# Side-chain replacements in an antibody Fv modelled against RelE

The target is the addiction module toxin RelE from Spirochaetota: MPTFEKQWKEANLSDDDLKDLEVFLCEHPEAGDLIQGTGGLRKLRWSIPGKGKSGGIRTLYVDFAAYEQIHMITCFRKANKESLSKAEKQSIKSLIDQIKDNLRKKRSSK

The starting binder is an antibody Fv, numbered sequentially along each chain: VH: QVQLQQWGAGLLKPSETLSLTCGVYGEFSSRSYWSWVRQPPGKRLEWIGEISYSGNTYYHPSLKSRVTISLDMSKNQFSLNLTSVTAADTAVYFCARVVNKGVPLFDPWGQGTLVTVSS VL: DIQMTQSPSFVSASVGDRVTITCRASQGIAYLLAWYQQKPGKAPKLVIYAAKYLHSGVPSRFSGSGSGTEFTLTISSLQPEDFATYYCQHNYDDVSFGQGTKLEIK

Structure prediction before any mutation:
Amino acid sequence: MPTFEKQWKEANLSDDDLKDLEVFLCEHPEAGDLIQGTGGLRKLRWSIPGKGKSGGIRTLYVDFAAYEQIHMITCFRKANKESLSKAEKQSIKSLIDQIKDNLRKKRSSK
Amino acid sequence: QVQLQQWGAGLLKPSETLSLTCGVYGEFSSRSYWSWVRQPPGKRLEWIGEISYSGNTYYHPSLKSRVTISLDMSKNQFSLNLTSVTAADTAVYFCARVVNKGVPLFDPWGQGTLVTVSS
Amino acid sequence: DIQMTQSPSFVSASVGDRVTITCRASQGIAYLLAWYQQKPGKAPKLVIYAAKYLHSGVPSRFSGSGSGTEFTLTISSLQPEDFATYYCQHNYDDVSFGQGTKLEIK
């Protein structure tokens, strides 16, 4: 699974561009559309200042509200990818379940 | 916490160069984009262009040949030069910070400068 | 280029009235729309971002809705300080503003 950080850099986006997205999602964790069959994955369309080209970046993330955490799973440009395949959805669901389990274990050990 | 204040000459003759400066007070972020927007009398707001924190410029196609936006990090200022002005360039000119809140938008704005190009 | 058309161009209303202003885009722009308030002789101020979220410090009587090509700004109970011109703005392909809606208080 390619990391969000790798995909963000491959899209020629900086850490500063990411900060605006992080602030927006902290304020509006429900803004992205839920993707069925993934256990909570959301997809948000994101625009970047100074770009005159159509299409933005698609940001895929999960809001673990009980743990007050948002996990950025991956991203891609619309031109490169239109949707997730069934296999990709299942792989992401397994990852989300694993993260959820790790968060539960962390809270229990405190 | 960011405030913008702008200055420059407000009365020009045709063919002169419009030159405005916007000072950034409070936090001057290296991550911000900085923009100029104008409003001709009784007309809608028109985006002129913007400059990124890395110095990349983006201009409205109708103005691209006449406009220059510059950033001076040492003074926390950015500027607008518009060459070869005509009466059609008469407007209130605003500087603004570009932020991305789900959409790139302008917040805050400078106080505005009326620029009149006389006959 | 994406054209933004606001309606109505002009509203005359009383304190306490509900006012709705519409902005239409010539092409779909998803949620990528902001609303600004501008009083005479002043710079615009942000009211609504991303079509529906209220900017910090803006009274809760303001709300936004819509997506795609049609968007609305609503003031649920008009106050004297709300008289102003309101503009929508998109930033999908380029930066463009609506022509404005002037709201006057009787």

The site spans a helical face of the target (D16, D20, F24), a strand (L44 to W46) and neighbouring loops (H28, S47 to G50). The heavy chain meets the aspartates, W46 and the P49 loop, while the light chain covers F24, H28, L44 and R45. All structures and outcomes here come from computation, and none is measured.

## 1. Heavy-chain K101->Y and G102->D

These replacements leave the Fv a weaker predicted binder. Both original CDR-H3 residues graze target F24, and G102 also grazes W46. The candidate has no reliable pose, but a carboxylate may be poorly solvated beside these aromatic rings.

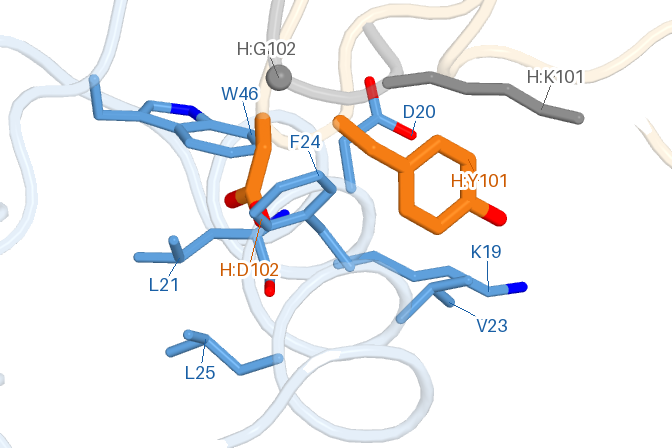
Heavy-chain K101->Y and G102->D, overlaid on the earlier pose near target F24 and W46, with old side chains gray, new ones orange and target residues blue. Each close-up shows one of several predicted models, with close polar atoms joined by dashes; the discussion ignores those that don't recur across predictions.

## 2. Heavy-chain N100->R and light-chain Y53->W

The model suggests that this pair strongly disfavors complex formation. Heavy-chain N100 rests against target D20 and W46 and hydrogen-bonds to the S47 backbone, while light-chain Y53 lies against target F24 and H28. Either larger side chain could disturb a close fit, though the candidate's placement is uncertain.

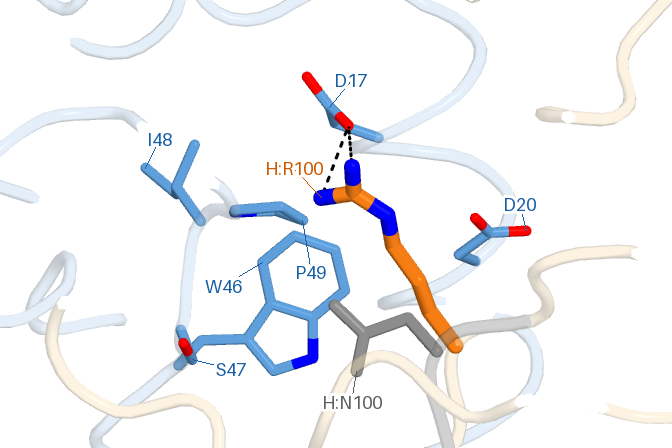
Heavy-chain N100->R beside target D20, W46 and S47.

## 3. Heavy-chain Y33->E and Y58->E

The predicted interaction loses much strength against the incumbent. The tyrosines cover target P49 and G50, respectively. No dependable pose emerges, plausibly because glutamates offer this loop charge in place of broad ring surfaces.

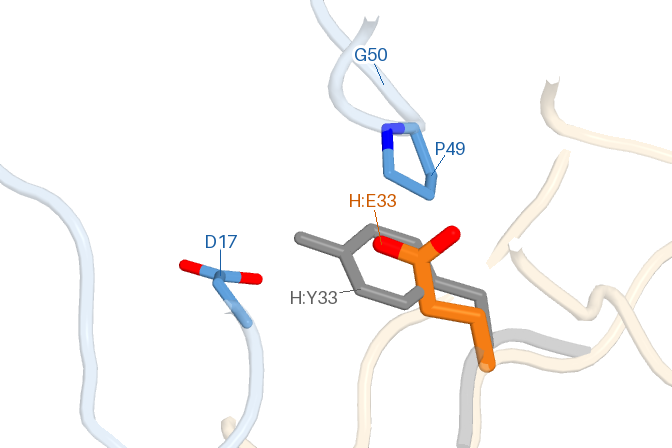
Heavy-chain Y33->E, overlaid on the earlier pose near target P49 and G50.

## 4. Light-chain L32->V and Y53->L

In the prediction, these replacements hurt binding badly. Light-chain L32 contacts target S47, and Y53 lies against target F24 and H28. The first side chain shortens and the second loses its ring and hydroxyl, but the unresolved pose cannot show which matters.

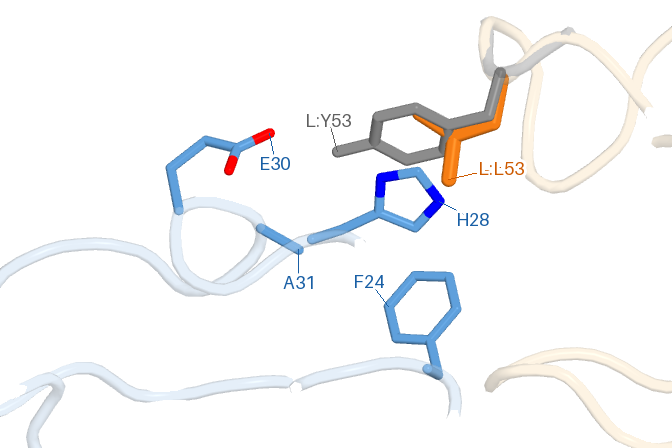
Light-chain Y53->L, overlaid on the earlier pose near target F24 and H28.

## 5. Heavy-chain R31->Q and G102->I

This pair seems to diminish predicted affinity sharply. Heavy-chain R31 forms a salt bridge with target D16, though near the like-charged K19. Glutamine gives up that charge, and isoleucine adds branched bulk by target F24 and W46. Neither effect can be confirmed without a credible pose.

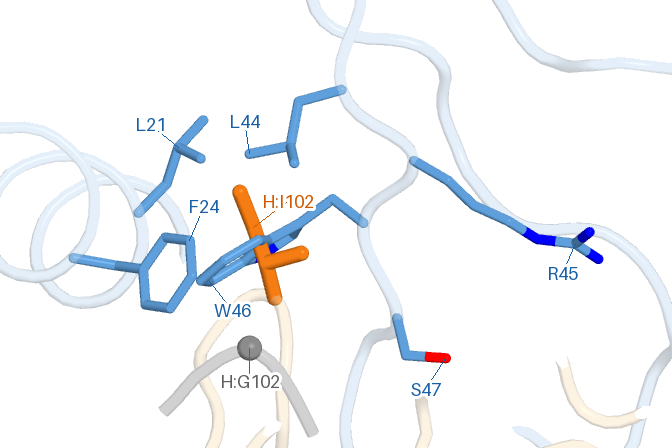
Heavy-chain G102->I, overlaid on the earlier pose near target F24, L44 and W46.

## 6. Heavy-chain Y58->L and G102->D

These changes leave a much weaker predicted binder. The ring over target G50 goes, and aspartate again sits at the position nearest target F24 and W46. The model cannot place the candidate confidently, and either change may be responsible.

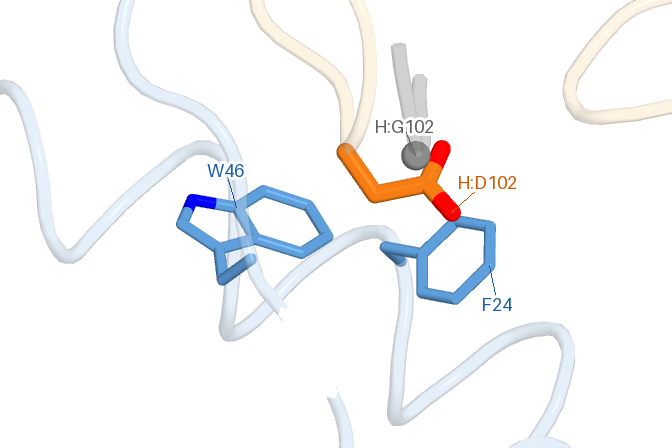
Heavy-chain G102->D, overlaid on the earlier pose near target F24 and W46.

## 7. Heavy-chain Y33->W and light-chain Y92->R

This pair likely leaves modelled complex formation about unchanged. Tryptophan keeps the contact with target P49 and extends to G50. Arginine forfeits the tyrosine's packing and hydrogen bond with target R45, placing positive charge near target R45 and K78. A gain may offset a loss, and the starting design remains the incumbent.

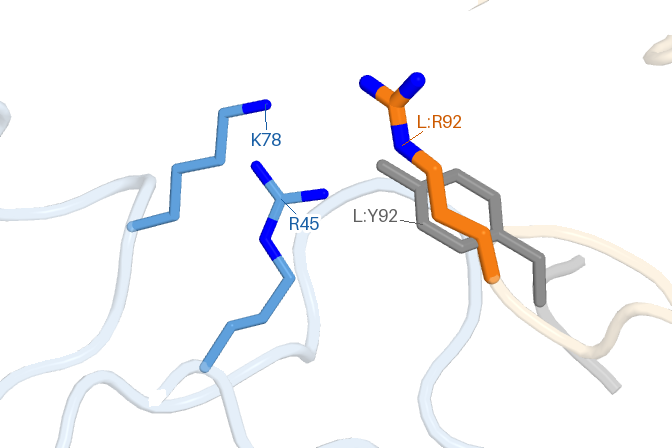
Light-chain Y92->R beside target R45 and K78.

## 8. Light-chain L32->V and D94->F

The predicted interaction gains strength, and this candidate becomes the incumbent. Valine only brushes target R45 and S47, where leucine rested on S47. Phenylalanine grazes target G52, whereas aspartate had no lasting contact. Such light contacts hardly explain the gain. Because L32->V is tolerated here, suspicion in candidate 4 shifts toward light-chain Y53->L.

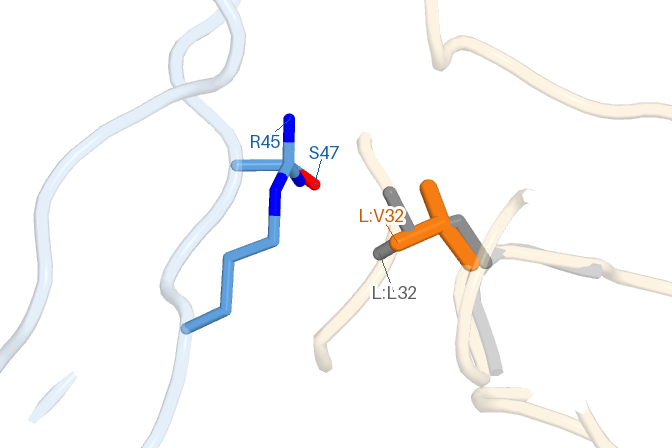
Light-chain L32->V beside target R45 and S47.

## 9. Heavy-chain Y53->D and G102->R

By the model's estimate, these replacements hurt binding severely. In the incumbent, heavy-chain Y53 hydrogen-bonds to target S14 and D17, and G102 skims target F24, W46 and S47. Aspartate could repel D17, and arginine could crowd the aromatic patch, but no trustworthy pose supports either reading.

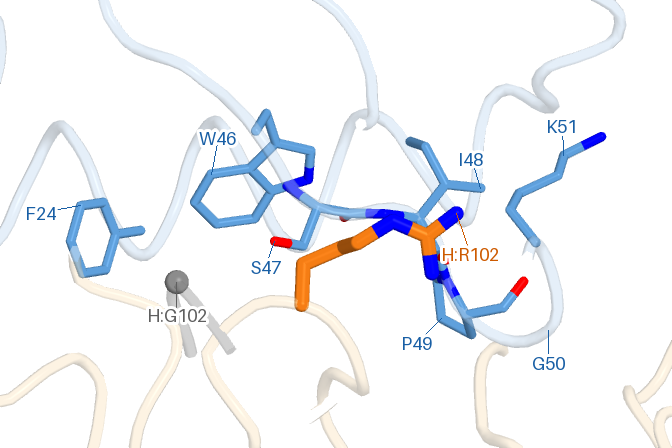
Heavy-chain G102->R, overlaid on the earlier pose near target F24, W46 and S47.

## 10. Heavy-chain Y53->K and V103->G

This pair seems to enhance predicted affinity, and both replacements are carried forward. Lysine loses the hydrogen bonds to target S14 and D17 and makes no persistent contact. Glycine just reaches target S47, which valine did not steadily touch. The contacts leave the gain unexplained, although attraction to nearby target aspartates or a more flexible CDR-H3 might contribute.

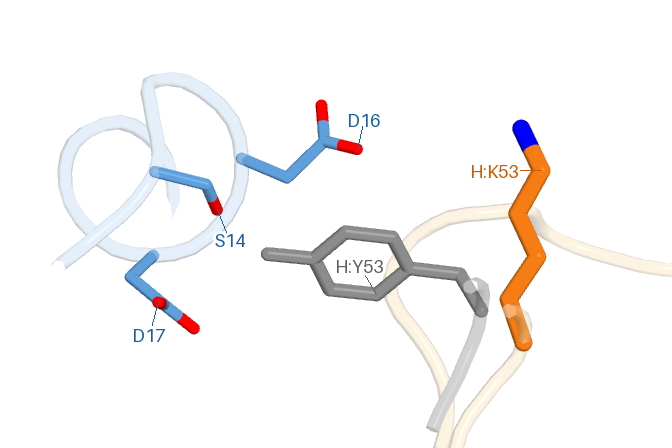
Heavy-chain Y53->K near target S14, D16 and D17.

## 11. Heavy-chain G102->D and light-chain Y53->R

These replacements leave the Fv a far weaker predicted binder, with no reliable pose. Light-chain Y53 now hydrogen-bonds to target E30 besides covering F24 and H28. Arginine might pair with E30 but sacrifices the ring, while aspartate again brings charge toward target F24 and W46.

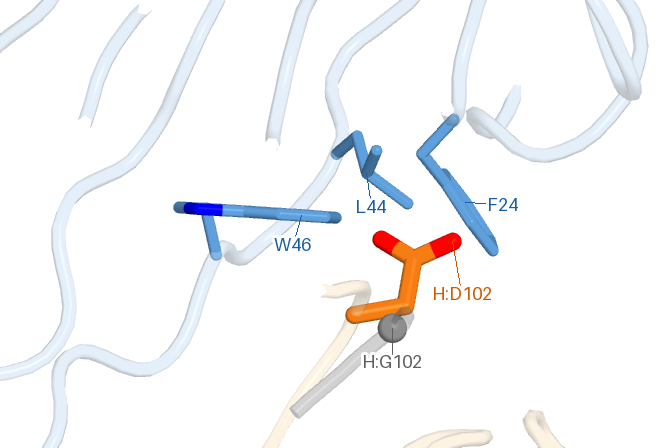
Heavy-chain G102->D, overlaid on the earlier pose near target F24, L44 and W46.

## 12. Heavy-chain G103->R and light-chain Y31->F

This pair likely disfavors complex formation, by a wide computed margin. Light-chain Y31 lies along target L44 and R45 and hydrogen-bonds to the R45 backbone. Phenylalanine lacks its hydroxyl, and arginine adds bulk and charge near target S47. The pose is too uncertain to separate these effects.

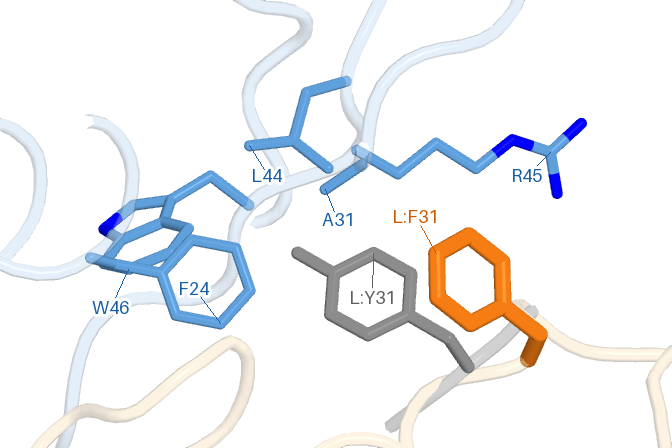
Light-chain Y31->F beside target L44 and R45.

## 13. Heavy-chain P104->L and light-chain V95->Y

The modelled interaction gains strength, making this candidate the incumbent. Proline contacts target S47 and P49, whereas leucine keeps only P49. Light-chain position 95 has no steady target contact before or after, and heavy-chain E50 loses its hydrogen bond to the target G50 backbone. The contacts do not account for the improvement, which may reflect how the binder's loops settle together.

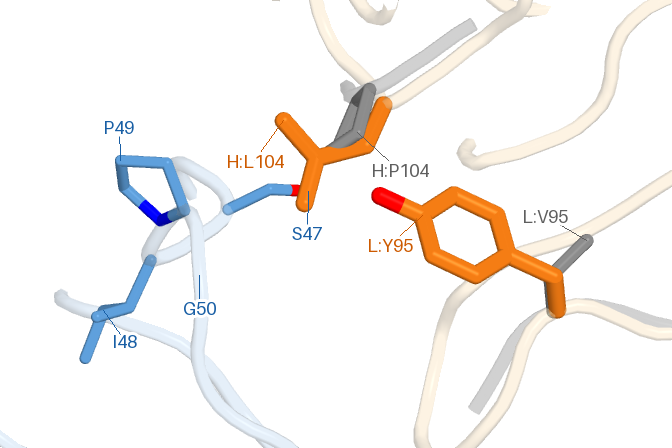
Heavy-chain P104->L and light-chain V95->Y, with target S47 to G50.

## 14. Heavy-chain Y33->F and light-chain Y49->R

These changes appear to hurt predicted binding. Phenylalanine preserves the contact with target P49. Framework residue Y49 covers target F24 and hydrogen-bonds to H28, whereas arginine merely grazes target E27 and H28. That loss is the likelier cause, though it is not isolated.

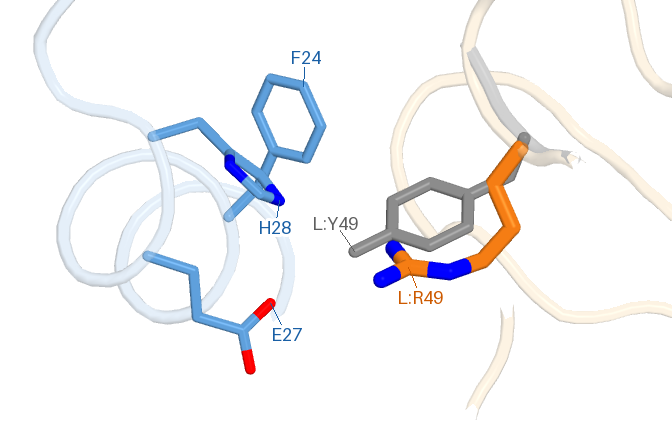
Light-chain Y49->R beside target F24, E27 and H28.

## 15. Heavy-chain R31->Q and L104->V

This pair seems to diminish computed affinity. In the incumbent, heavy-chain R31 lies against target D16 and K19 and forms its salt bridge with D20. Glutamine retains only the D16 contact. Valine still meets target P49, so the missing charge pair is the more visible cost.

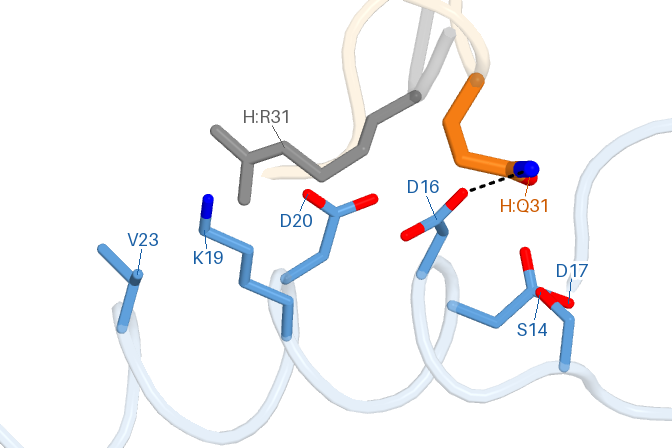
Heavy-chain R31->Q beside target D16, K19 and D20.

## 16. Heavy-chain G102->L and G103->P

These replacements leave a weaker predicted binder. Leucine packs against target F24, L44 and W46, where glycine only skimmed F24 and W46, and proline keeps the faint contact with target S47. The added packing brings no net gain, perhaps because replacing both glycines strains the loop.

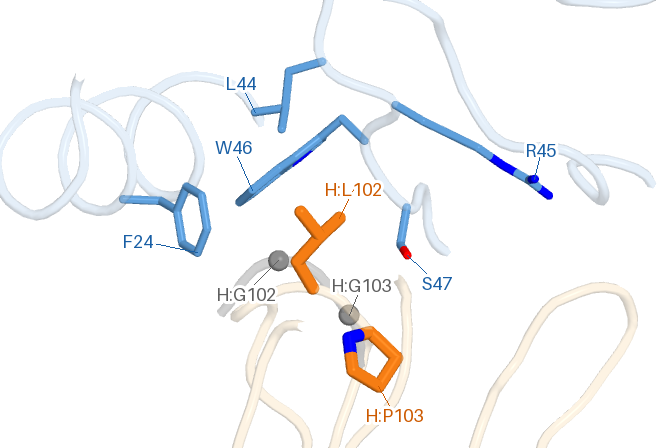
Heavy-chain G102->L and G103->P beside target F24, L44, W46 and S47.

## 17. Heavy-chain G103->L and light-chain Y92->L

The model indicates that this pair strongly disfavors complex formation. Heavy-chain position 103 still brushes target S47, and light-chain position 92 still contacts target R45. Unchanged partners do not explain so large a drop, though reduced loop flexibility may contribute.

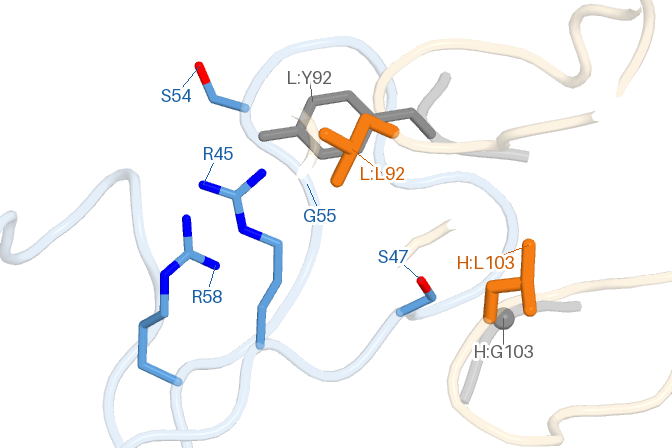
Heavy-chain G103->L and light-chain Y92->L near target R45 and S47.

## 18. Heavy-chain Y33->P and N100->L

The predicted interaction loses much of the incumbent's strength, and the pose is unresolved. Proline removes the aromatic cover over target P49 and constrains the backbone. Leucine approximates asparagine's size but has no amide to hydrogen-bond with the target S47 backbone. Either could be costly.

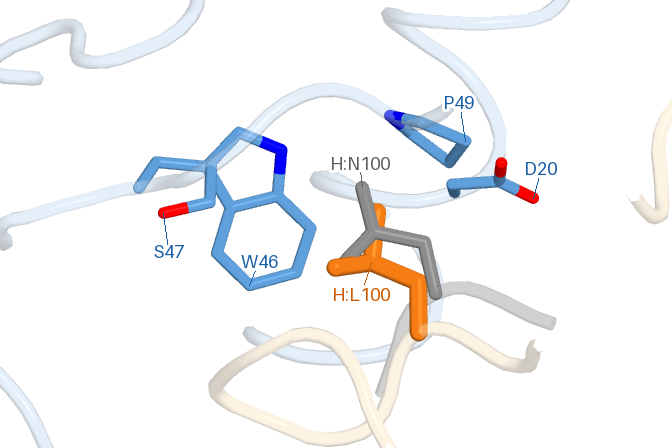
Heavy-chain N100->L beside target D20, W46 and S47.

## The resulting design

The best design is candidate 13: VH: QVQLQQWGAGLLKPSETLSLTCGVYGEFSSRSYWSWVRQPPGKRLEWIGEISKSGNTYYHPSLKSRVTISLDMSKNQFSLNLTSVTAADTAVYFCARVVNKGGLLFDPWGQGTLVTVSS VL: DIQMTQSPSFVSASVGDRVTITCRASQGIAYVLAWYQQKPGKAPKLVIYAAKYLHSGVPSRFSGSGSGTEFTLTISSLQPEDFATYYCQHNYDFYSFGQGTKLEIK

It carries heavy-chain Y53->K, V103->G and P104->L, and light-chain L32->V, D94->F and V95->Y. Its interface is confidently modelled, and its predicted binding is far better than that of the starting design.

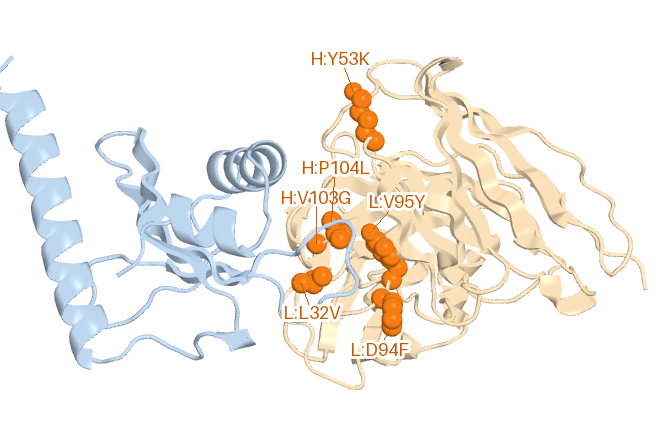
The final complex, with the target pale blue, the binder pale orange and side chains that differ from the start as orange spheres.

## What the predictions favor

Every replacement is tested in a pair, so preferences at single positions are inferences. The predictions favor aromatic cover with hydrogen-bonding capacity: light-chain Y49 and Y53 over target F24 and H28, and light-chain Y31 along target L44 and R45. Light-chain Y92 also rests on R45, though its role is less clear. The target P49 loop suits rings at heavy-chain 33 and 58, with leucine at heavy-chain 104.

On the acidic helix, the predictions favor the positive charge of heavy-chain R31, which pairs with target D20, while heavy-chain S30 hydrogen-bonds to target D16. The compact amide of heavy-chain N100 suits the space by target W46 and the S47 backbone.

Glycine is favored at heavy-chain 102 and 103, and every candidate that replaces either glycine fares worse. The changes to avoid are bulk or charge at those positions, acidic residues over the P49 loop, and loss of the tyrosines covering target F24.